Researcher: The target is a dehydrogenase from Desulfurella, possibly just one domain of it: MQTFDITKIINQNAQELENTMKTVFEALLSMTDEEKFNNLKNLIMEVAKNATDDQYVKLCKVNLKLASNLDKETLKAFLKLRMSVSSALPQELAQKDSMLLKQALDESDKSIKQKIEAAM

The starting binder is a nanobody: QVQLQESGGGLEQAGDSLRLSCAASGLTRSYYATGWFRQAPGKEREFVAYIKRAFGDTYYTNSVKGRFTISRDNAKNTVYLQMNSLKPEDTAVYYCARTLRRGDYTDESLYDYWGQGTQVTVSS

A model of the two together, with the target as the first chain:
């Protein structure tokens, strides 16, 4: 598993963040299903620990944009994984994650939102 | 356990087009990229093109850039090489390969799984 510095990531500008998160997606999508779940859960927990709500939403918007560039089957599988990880978070964090994901989706470009919602 | 099978090779005239397919079967494993390589008679195998799995980023060797297009259909677990404006120097056995590792995707030593190859012959 590649090492990612979450503190540095959450403070990046939008272009730097998109480049970094593209690398994260490439690594994550190369893993087995069990590795994907565990690594994604750990990543989300670290982001929640270190990011403000604004930084969390910014990161989610970048991730939604990148996910929207996946092919349809990969996107559906990723969204299923992301929701299963969210459900496995401690209850209060799961509620916060759900709320901030919704905000990020609503603030995303219409084409991104439509593509994500169609794959759900 | 993964099997890669190339198809679509044949005899063409210079200036014609041909589409190669690389079908993967029995595959449930993750991978980073699929590449096309070719080996002309008496020469070492050389890189042609690759496509990354996650976002479909592509890269081509200079001699085919603008003429060849690598693409994929993930629902069919198949990668394609569209070869336009064929030249006699494109004559080779074409191999598809997959790597389970990040690295220099133009380097054949990175690739873990290989097909058996399909012959492309381009006459003048």
């Amino acid at each position: 598993m590649q090492t990612f510095d979450i503190t540095k990531i959450i403070n990046q500008n939008a272009q730097e963040l998109e480049n970094t998160m593209k690398t994260v997606f490439e690594a994550l999508l190369s893993m087995t299903d069990e590795e994907k779940f565990n690594n994604l859960k750990n990543l989300i927990m670290e982001v929640a620990k270190n990011a403000t709500d604004d930084q969390y939403v910014k990161l989610c918007k970048v991730n939604l944009k990148l996910a929207s560039n996946l092919d349809k089957e990969t996107l559906k599988a990723f969204l299923k994984l992301r929701m299963s990880v969210s459900s496995a978070l401690p209850q209060e964090l799961a509620q916060k994650d759900s709320m901030l994901l919704k905000q990020a989706l609503d603030e995303s470009d219409k084409s991104i939102k439509q593509k994500i919602e169609a794959a759900m | 356990q993964v099997q890669l099978q190339e198809s679509g090779g044949g005899l063409e005239q210079a200036g014609d087009s041909l589409r190669l397919s690389c079908a993967a079967s029995g595959l449930t494993r993750s991978y980073y990229a699929t590449g096309w390589f070719r080996q002309a008679p008496g020469k070492e195998r050389e890189f042609v093109a690759y496509i990354k799995r996650a976002f479909g980023d592509t890269y081509y060797t200079n001699s085919v850039k603008g003429r060849f297009t690598i693409s994929r259909d993930n629902a069919k677990n198949t990668v394609y090489l569209q070869m336009n404006s064929l030249k006699p120097e494109d004559t080779a056995v074409y191999y598809c390969a997959r790597t389970l590792r990040r690295g220099d995707y133009t380097d054949e030593s990175l690739y873990d799984y290989w097909g058996q190859g399909t012959q492309v012959t381009v006459s003048s």

How does it sit on the target?

Modeller: It has no reliable pose, so there are no contacts to describe. Every structure and binding change here is a computed prediction, not an observation. Numbering runs sequentially along each chain, without an antibody scheme.

Researcher: Are A54Y and F55T, in the binder's CDR2, tolerated without loss of affinity?

Modeller: No, predicted affinity falls. The pair adds an aromatic ring at 54 and removes one at 55, but neither design docks convincingly, so contacts cannot explain it.

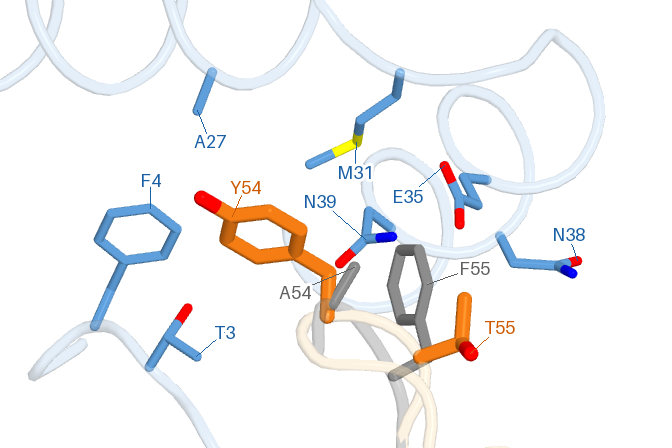
A54Y and F55T near target Ala27, Met31 and Glu35, with the old binder laid onto the new pose, old side chains gray, new ones orange and target residues blue. The close-ups each come from a single predicted structure, whose polar contacts are dashed; some don't hold up in repeat predictions, and the text doesn't count them.

Researcher: Should K52I with F55W, also in CDR2, be considered a gain-of-binding variant?

Modeller: No, it is predicted to lose binding. It removes a positive charge and enlarges a ring, with the pose still unresolved.

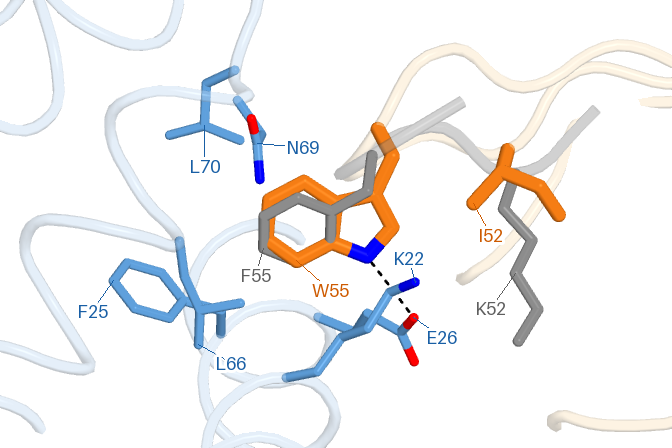
K52I and F55W with target Lys22, Phe25, Glu26 and Leu66.

Researcher: Is the variant with D57E in CDR2 and R102W in CDR3 a poorer binder than the running best?

Modeller: Yes, poorer in the prediction. A longer acid and a bulky aromatic leave the placement uncertain, so the cause is unclear. The starting design remains the running best.

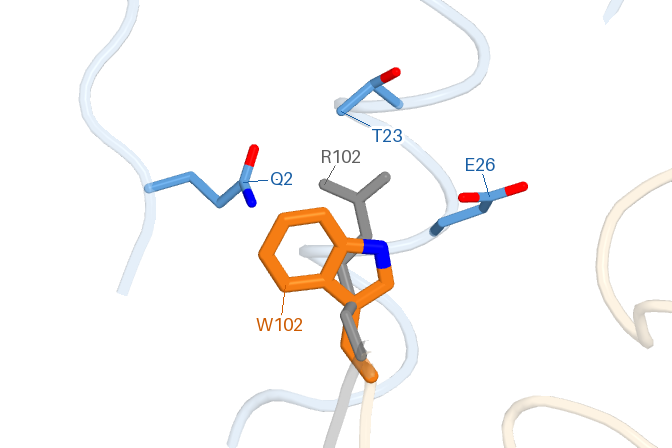
R102W with target Gln2, Thr23 and Glu26.

Researcher: Should R102P with T106S, both in CDR3, be avoided?

Modeller: No, the pair boosts predicted binding and is carried forward. Neither new residue touches the target consistently, yet a credible pose emerges. Binder Phe55 lies against target Lys22, Phe25, Glu26, Leu66, Asn69 and Leu70, while binder Lys52 and Asp57 form salt bridges with target Glu26 and Lys22, respectively. Proline may help indirectly by restricting the loop, though its effect is not separable from the serine's.

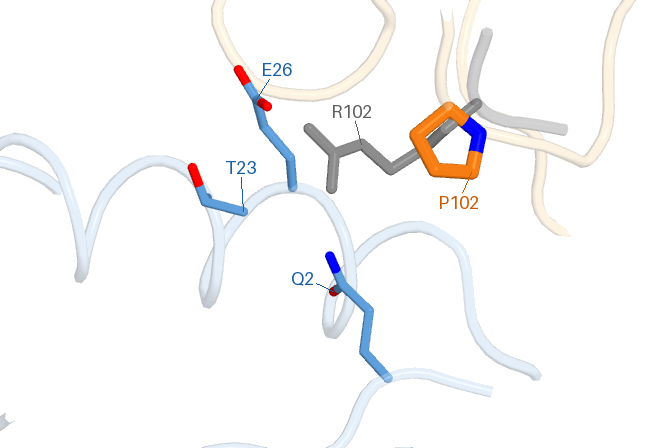
R102P with target Gln2, Thr23 and Glu26.

Researcher: Does Y31F in CDR1, with K52L in CDR2, raise, lower or preserve binding?

Modeller: It lowers predicted binding sharply, and the pose becomes unreliable. Binder Tyr31 makes a backbone hydrogen bond to target Ser30, which phenylalanine could in principle keep. Leucine cannot replace Lys52's salt bridge to target Glu26, so the missing charge is the likelier cause.

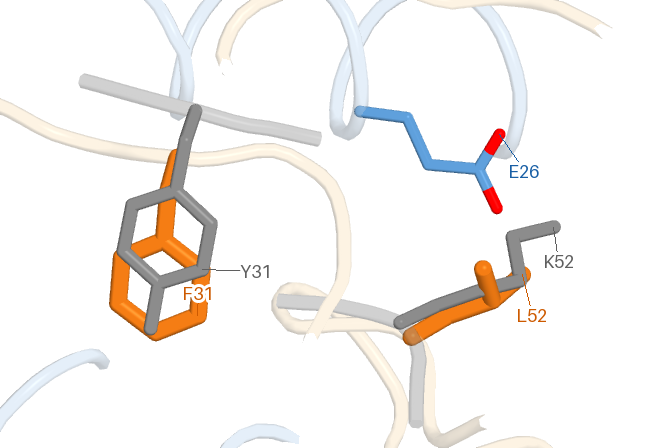
Y31F and K52L with target Glu26.

Researcher: Rank F55I with D57Q, in CDR2, against the running best.

Modeller: The running best is predicted to bind far more strongly, and the variant has no dependable pose. Isoleucine lacks the broad ring that covers the patch around target Phe25 and Leu66, and glutamine lacks the charge that pairs with target Lys22. Either loss could matter.

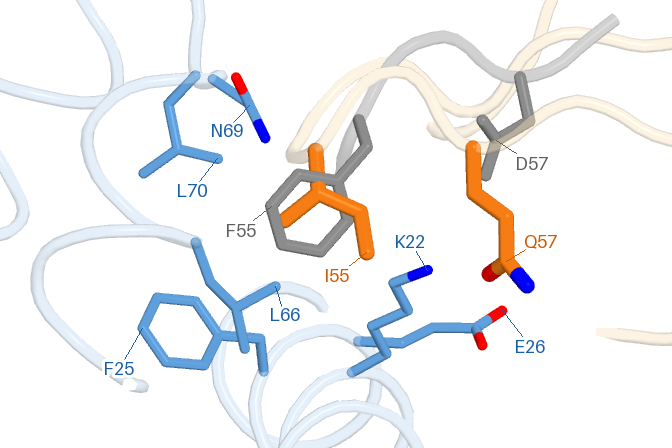
F55I and D57Q with target Lys22, Phe25, Glu26, Leu66 and Leu70.

Researcher: Does affinity tolerate Y31P in CDR1 with L110T in CDR3?

Modeller: Yes, predicted affinity even improves greatly, making this the running best. The contacts explain little. Pro31 only grazes target Ser30, giving up the hydrogen bond, and position 110 stays off the interface. Binder Ser30 stops packing against target Ser30 and Met31, while binder Arg29 gains a salt bridge to target Glu35. Proline may favor a useful CDR1 shape, but Thr110 could also contribute.

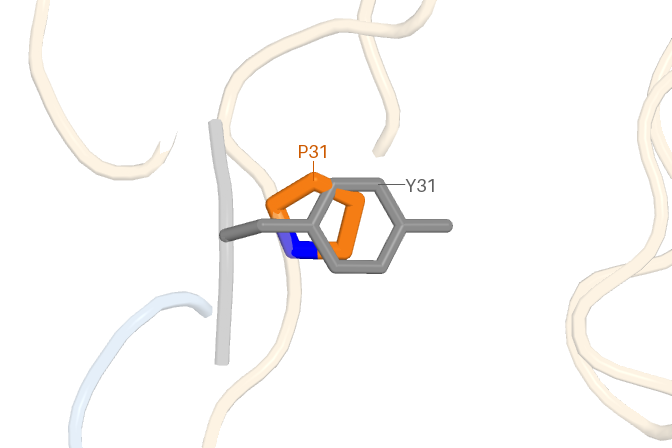
Y31P, with no target residue close enough to be drawn.

Researcher: Is S30Y with Y32R, both in CDR1, a gain-of-binding variant?

Modeller: Yes, it gains predicted binding and becomes the running best. Where binder Ser30 only brushes the surface, Tyr30 rests on target Leu29 and Thr74 and hydrogen bonds to that threonine. Arg32 keeps the old tyrosine's packing against target Glu26, Ala27 and Ser30, and adds a hydrogen bond to that serine. Both plausibly help by combining nonpolar surface with a polar tip.

Elsewhere, binder Arg53 trades its hydrogen bond to target Thr74 for a salt bridge with target Asp71. Binder Arg29 loses its bridge to target Glu35, and binder Ala54 its packing on target Glu26.

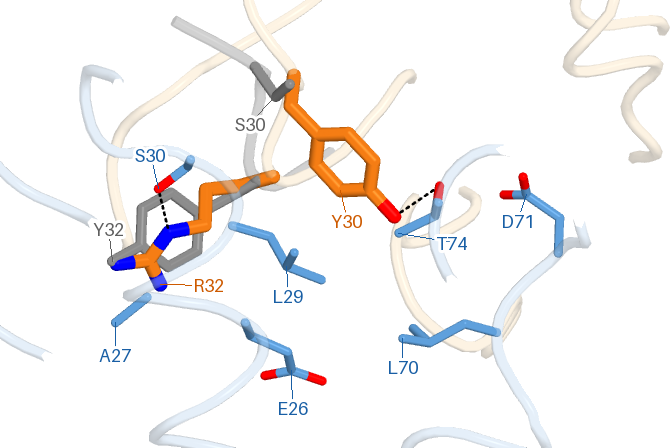
S30Y and Y32R with target Glu26, Ala27, Leu29, Ser30 and Thr74.

Researcher: Is the Y30N and R32Y variant, in CDR1, a poorer binder than the running best?

Modeller: Yes, it is modelled as poorer. Asn30 hydrogen bonds to the backbone of target Leu29 but loses the ring's packing and the bond to target Thr74. Tyr32 packs as arginine does, without bonding to target Ser30.

Binder Arg29 loses a hydrogen bond to the backbone of target Ser30 and regains target Glu35, binder Ala54 packs on target Glu26 again, and binder Arg72 replaces Arg53 as the partner of target Asp71. These new contacts apparently do not compensate.

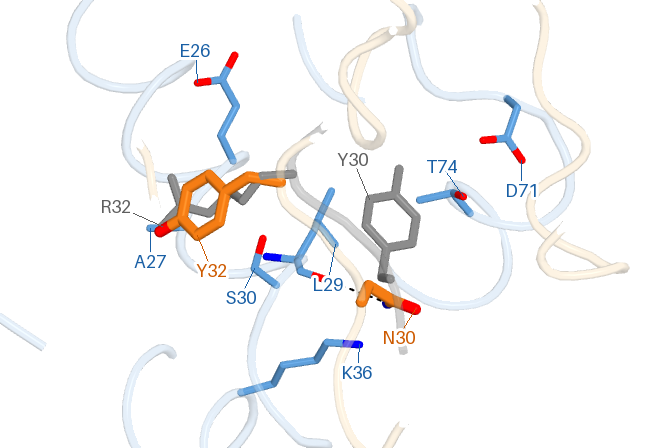
Y30N and R32Y with target Glu26, Leu29, Ser30 and Thr74.

Researcher: Should Y30H in CDR1 with A54Q in CDR2 be avoided?

Modeller: Yes, predicted binding drops steeply. His30 only skims target Leu29 and Ser30, and binder Arg53 takes over hydrogen bonding to target Thr74. Gln54 packs against target Leu29, where alanine makes only light contact. Histidine may be too short to do tyrosine's job, though the bulkier residue at 54 could share the blame.

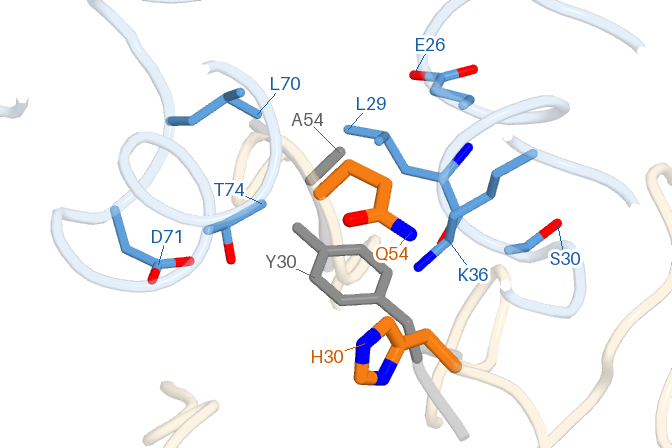
Y30H and A54Q with target Glu26, Leu29, Ser30 and Thr74.

Researcher: Does Y30R in CDR1, with D57N in CDR2, raise, lower or preserve binding?

Modeller: It lowers computed binding greatly, leaving no trustworthy pose. A flexible, charged chain replaces the ring on target Leu29 and Thr74, while neutral asparagine cannot form the salt bridge to target Lys22. Two anchors are probably weakened together.

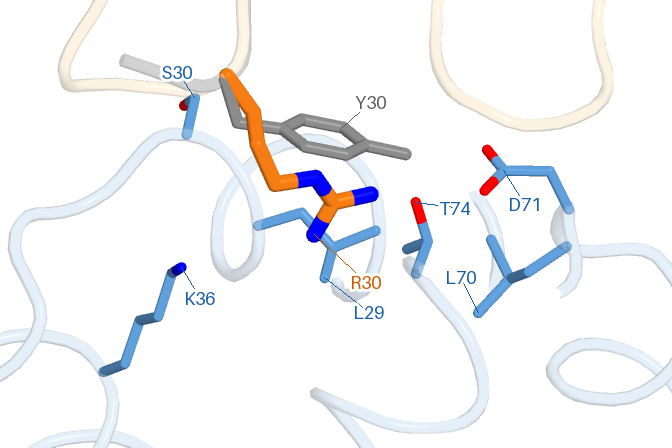
Y30R with target Leu29, Ser30 and Thr74, the variant laid onto the earlier design's pose.

Researcher: Which binds more strongly, the running best or Y30W with K52H, in CDR1 and CDR2?

Modeller: The running best, by a wide predicted margin. The variant has no settled placement. Tryptophan is aromatic but lacks the hydroxyl suited to target Thr74, and histidine, shorter than lysine and mostly neutral, is a poor partner for target Glu26. Either could be responsible.

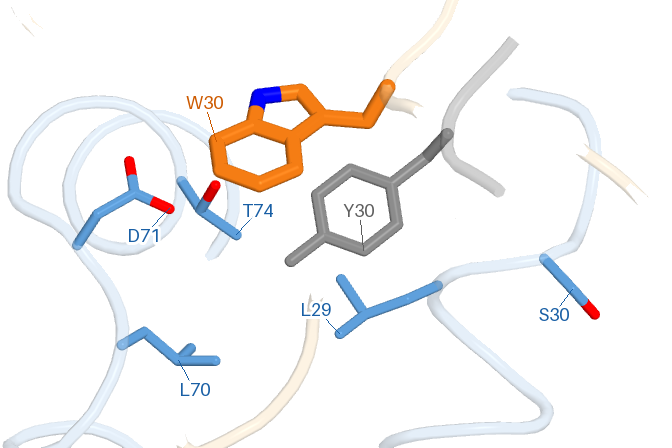
Y30W and K52H with target Leu29, Ser30, Leu70 and Thr74.

Researcher: Are R32Y in CDR1 and P102R in CDR3 tolerated without loss of affinity?

Modeller: No, much of the predicted affinity is lost. Tyr32 retains arginine's packing and, this time, the hydrogen bond to target Ser30. Unlike proline, Arg102 reaches target Gln2, Thr23 and Ala27, though only faintly. Binder Tyr30 loses its hydrogen bond to target Thr74. Such modest contact changes hardly explain the drop; losing proline's constraint on the loop might contribute.

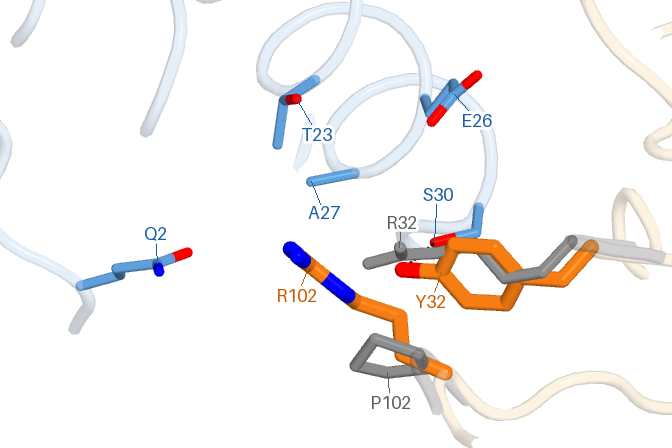
R32Y and P102R with target Gln2, Thr23, Glu26, Ala27 and Ser30.

Researcher: Should Y30I with R32I, in CDR1, be considered a gain-of-binding variant?

Modeller: No, it suffers a large predicted loss. Both isoleucines make only glancing contact, and the hydrogen bonds to target Thr74 and Ser30 disappear. Binder Arg29 gains packing on target Met31, and binder Lys52 and Ala54 on target Glu26. Still, hydrophobicity seems no substitute for reach and polar groups at these positions.

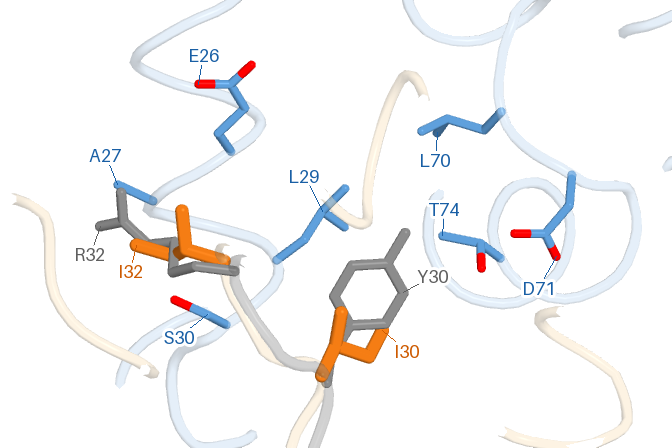
Y30I and R32I with target Glu26, Ala27, Leu29, Ser30 and Thr74.

Researcher: Is F55W with D57N, in CDR2, a poorer binder than the running best?

Modeller: Yes, it is expected to be poorer. Trp55 covers the same patch as phenylalanine and adds a hydrogen bond to the backbone of target Leu66. Asn57 avoids aspartate's like-charge approach to target Glu26, but loses the bridge to target Lys22 and has no lasting contact. Binder Tyr30 also leaves target Thr74, which hydrogen bonds to binder Arg53 instead. The losses appear to outweigh the gains.

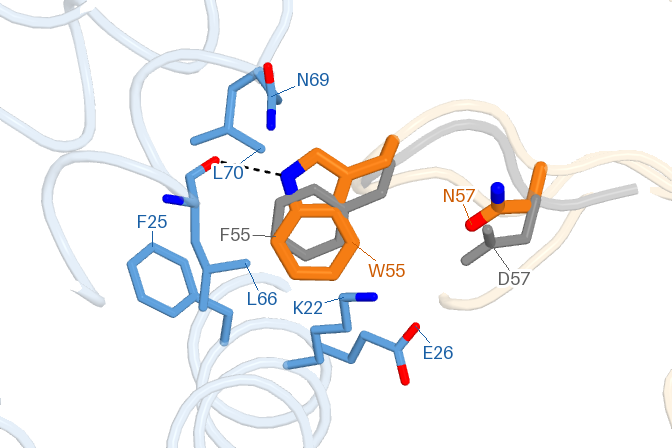
F55W and D57N with target Lys22, Phe25, Glu26 and Leu66.

Researcher: Should R29S with R32K, in CDR1, be avoided?

Modeller: Yes, modelled binding drops heavily. Ser29 makes no stable contact, forfeiting arginine's hydrogen bond to the backbone of target Ser30. Lys32 still packs on that serine but hydrogen bonds to the backbone of target Glu26 instead, and no longer packs on target Glu26 or Ala27. Positive charge alone may not replace arginine's broad guanidinium group, although Ser29 could account for the drop.

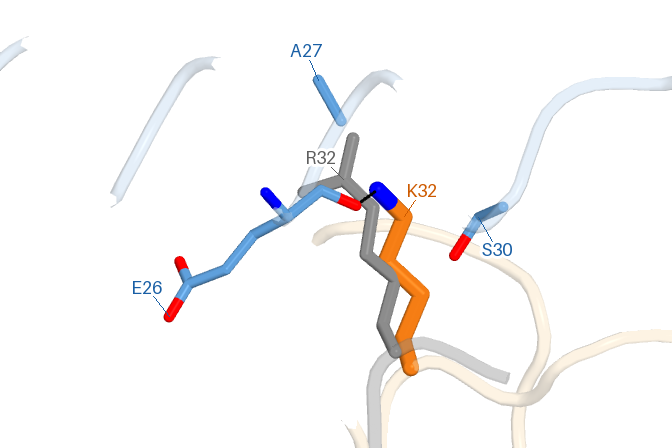
R32K with target Glu26, Ala27 and Ser30.

Researcher: Does R32N in CDR1, with D57G in CDR2, raise, lower or preserve binding?

Modeller: It lowers predicted binding substantially, and no convincing pose remains. Asparagine is probably too short to lie along target Glu26, Ala27 and Ser30, and glycine has no side chain to pair with target Lys22.

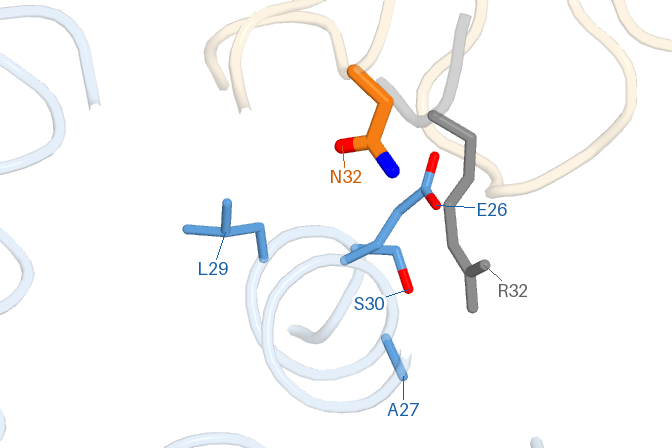
R32N with target Glu26, Ala27, Leu29 and Ser30.

Researcher: Which design is best overall?

Modeller: The one carrying S30Y, Y31P, Y32R, R102P, T106S and L110T, with a confidently modelled interface and far better predicted binding than the start: QVQLQESGGGLEQAGDSLRLSCAASGLTRYPRATGWFRQAPGKEREFVAYIKRAFGDTYYTNSVKGRFTISRDNAKNTVYLQMNSLKPEDTAVYYCARTLRPGDYSDESTYDYWGQGTQVTVSS

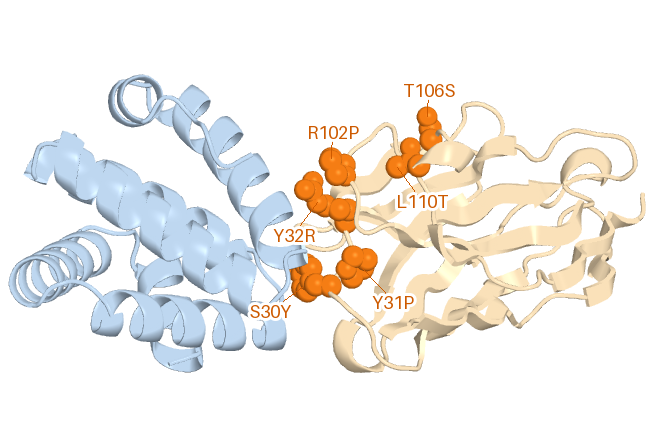
The final complex, target pale blue and binder pale orange, with side chains that differ from the start as orange spheres.

Researcher: What does this target want from a binder?

Modeller: The predictions favor CDR1 and CDR2 gripping a mostly helical surface. In CDR2, they favor aromatic Phe55 on the patch around target Phe25, Leu66 and Leu70, with complementary charges nearby: binder Lys52 for target Glu26, binder Asp57 for target Lys22, and binder Arg53 for target Asp71. The binder's framework Asn74 also packs against and hydrogen bonds to target Asp71.

In CDR1, they favor long side chains that can hydrogen bond: Tyr30 reaching target Leu29 and Thr74, Arg32 lying along target Glu26, Ala27 and Ser30, and Arg29 bonding to that serine's backbone. Binder Pro31 and Pro102 contribute little contact and may serve to shape their loops.

They disfavor neutralizing binder Lys52 or Asp57, removing the ring at 55, and putting short or purely hydrophobic side chains at 30 and 32. Because every variant changes two residues, these preferences are inferences rather than isolated effects.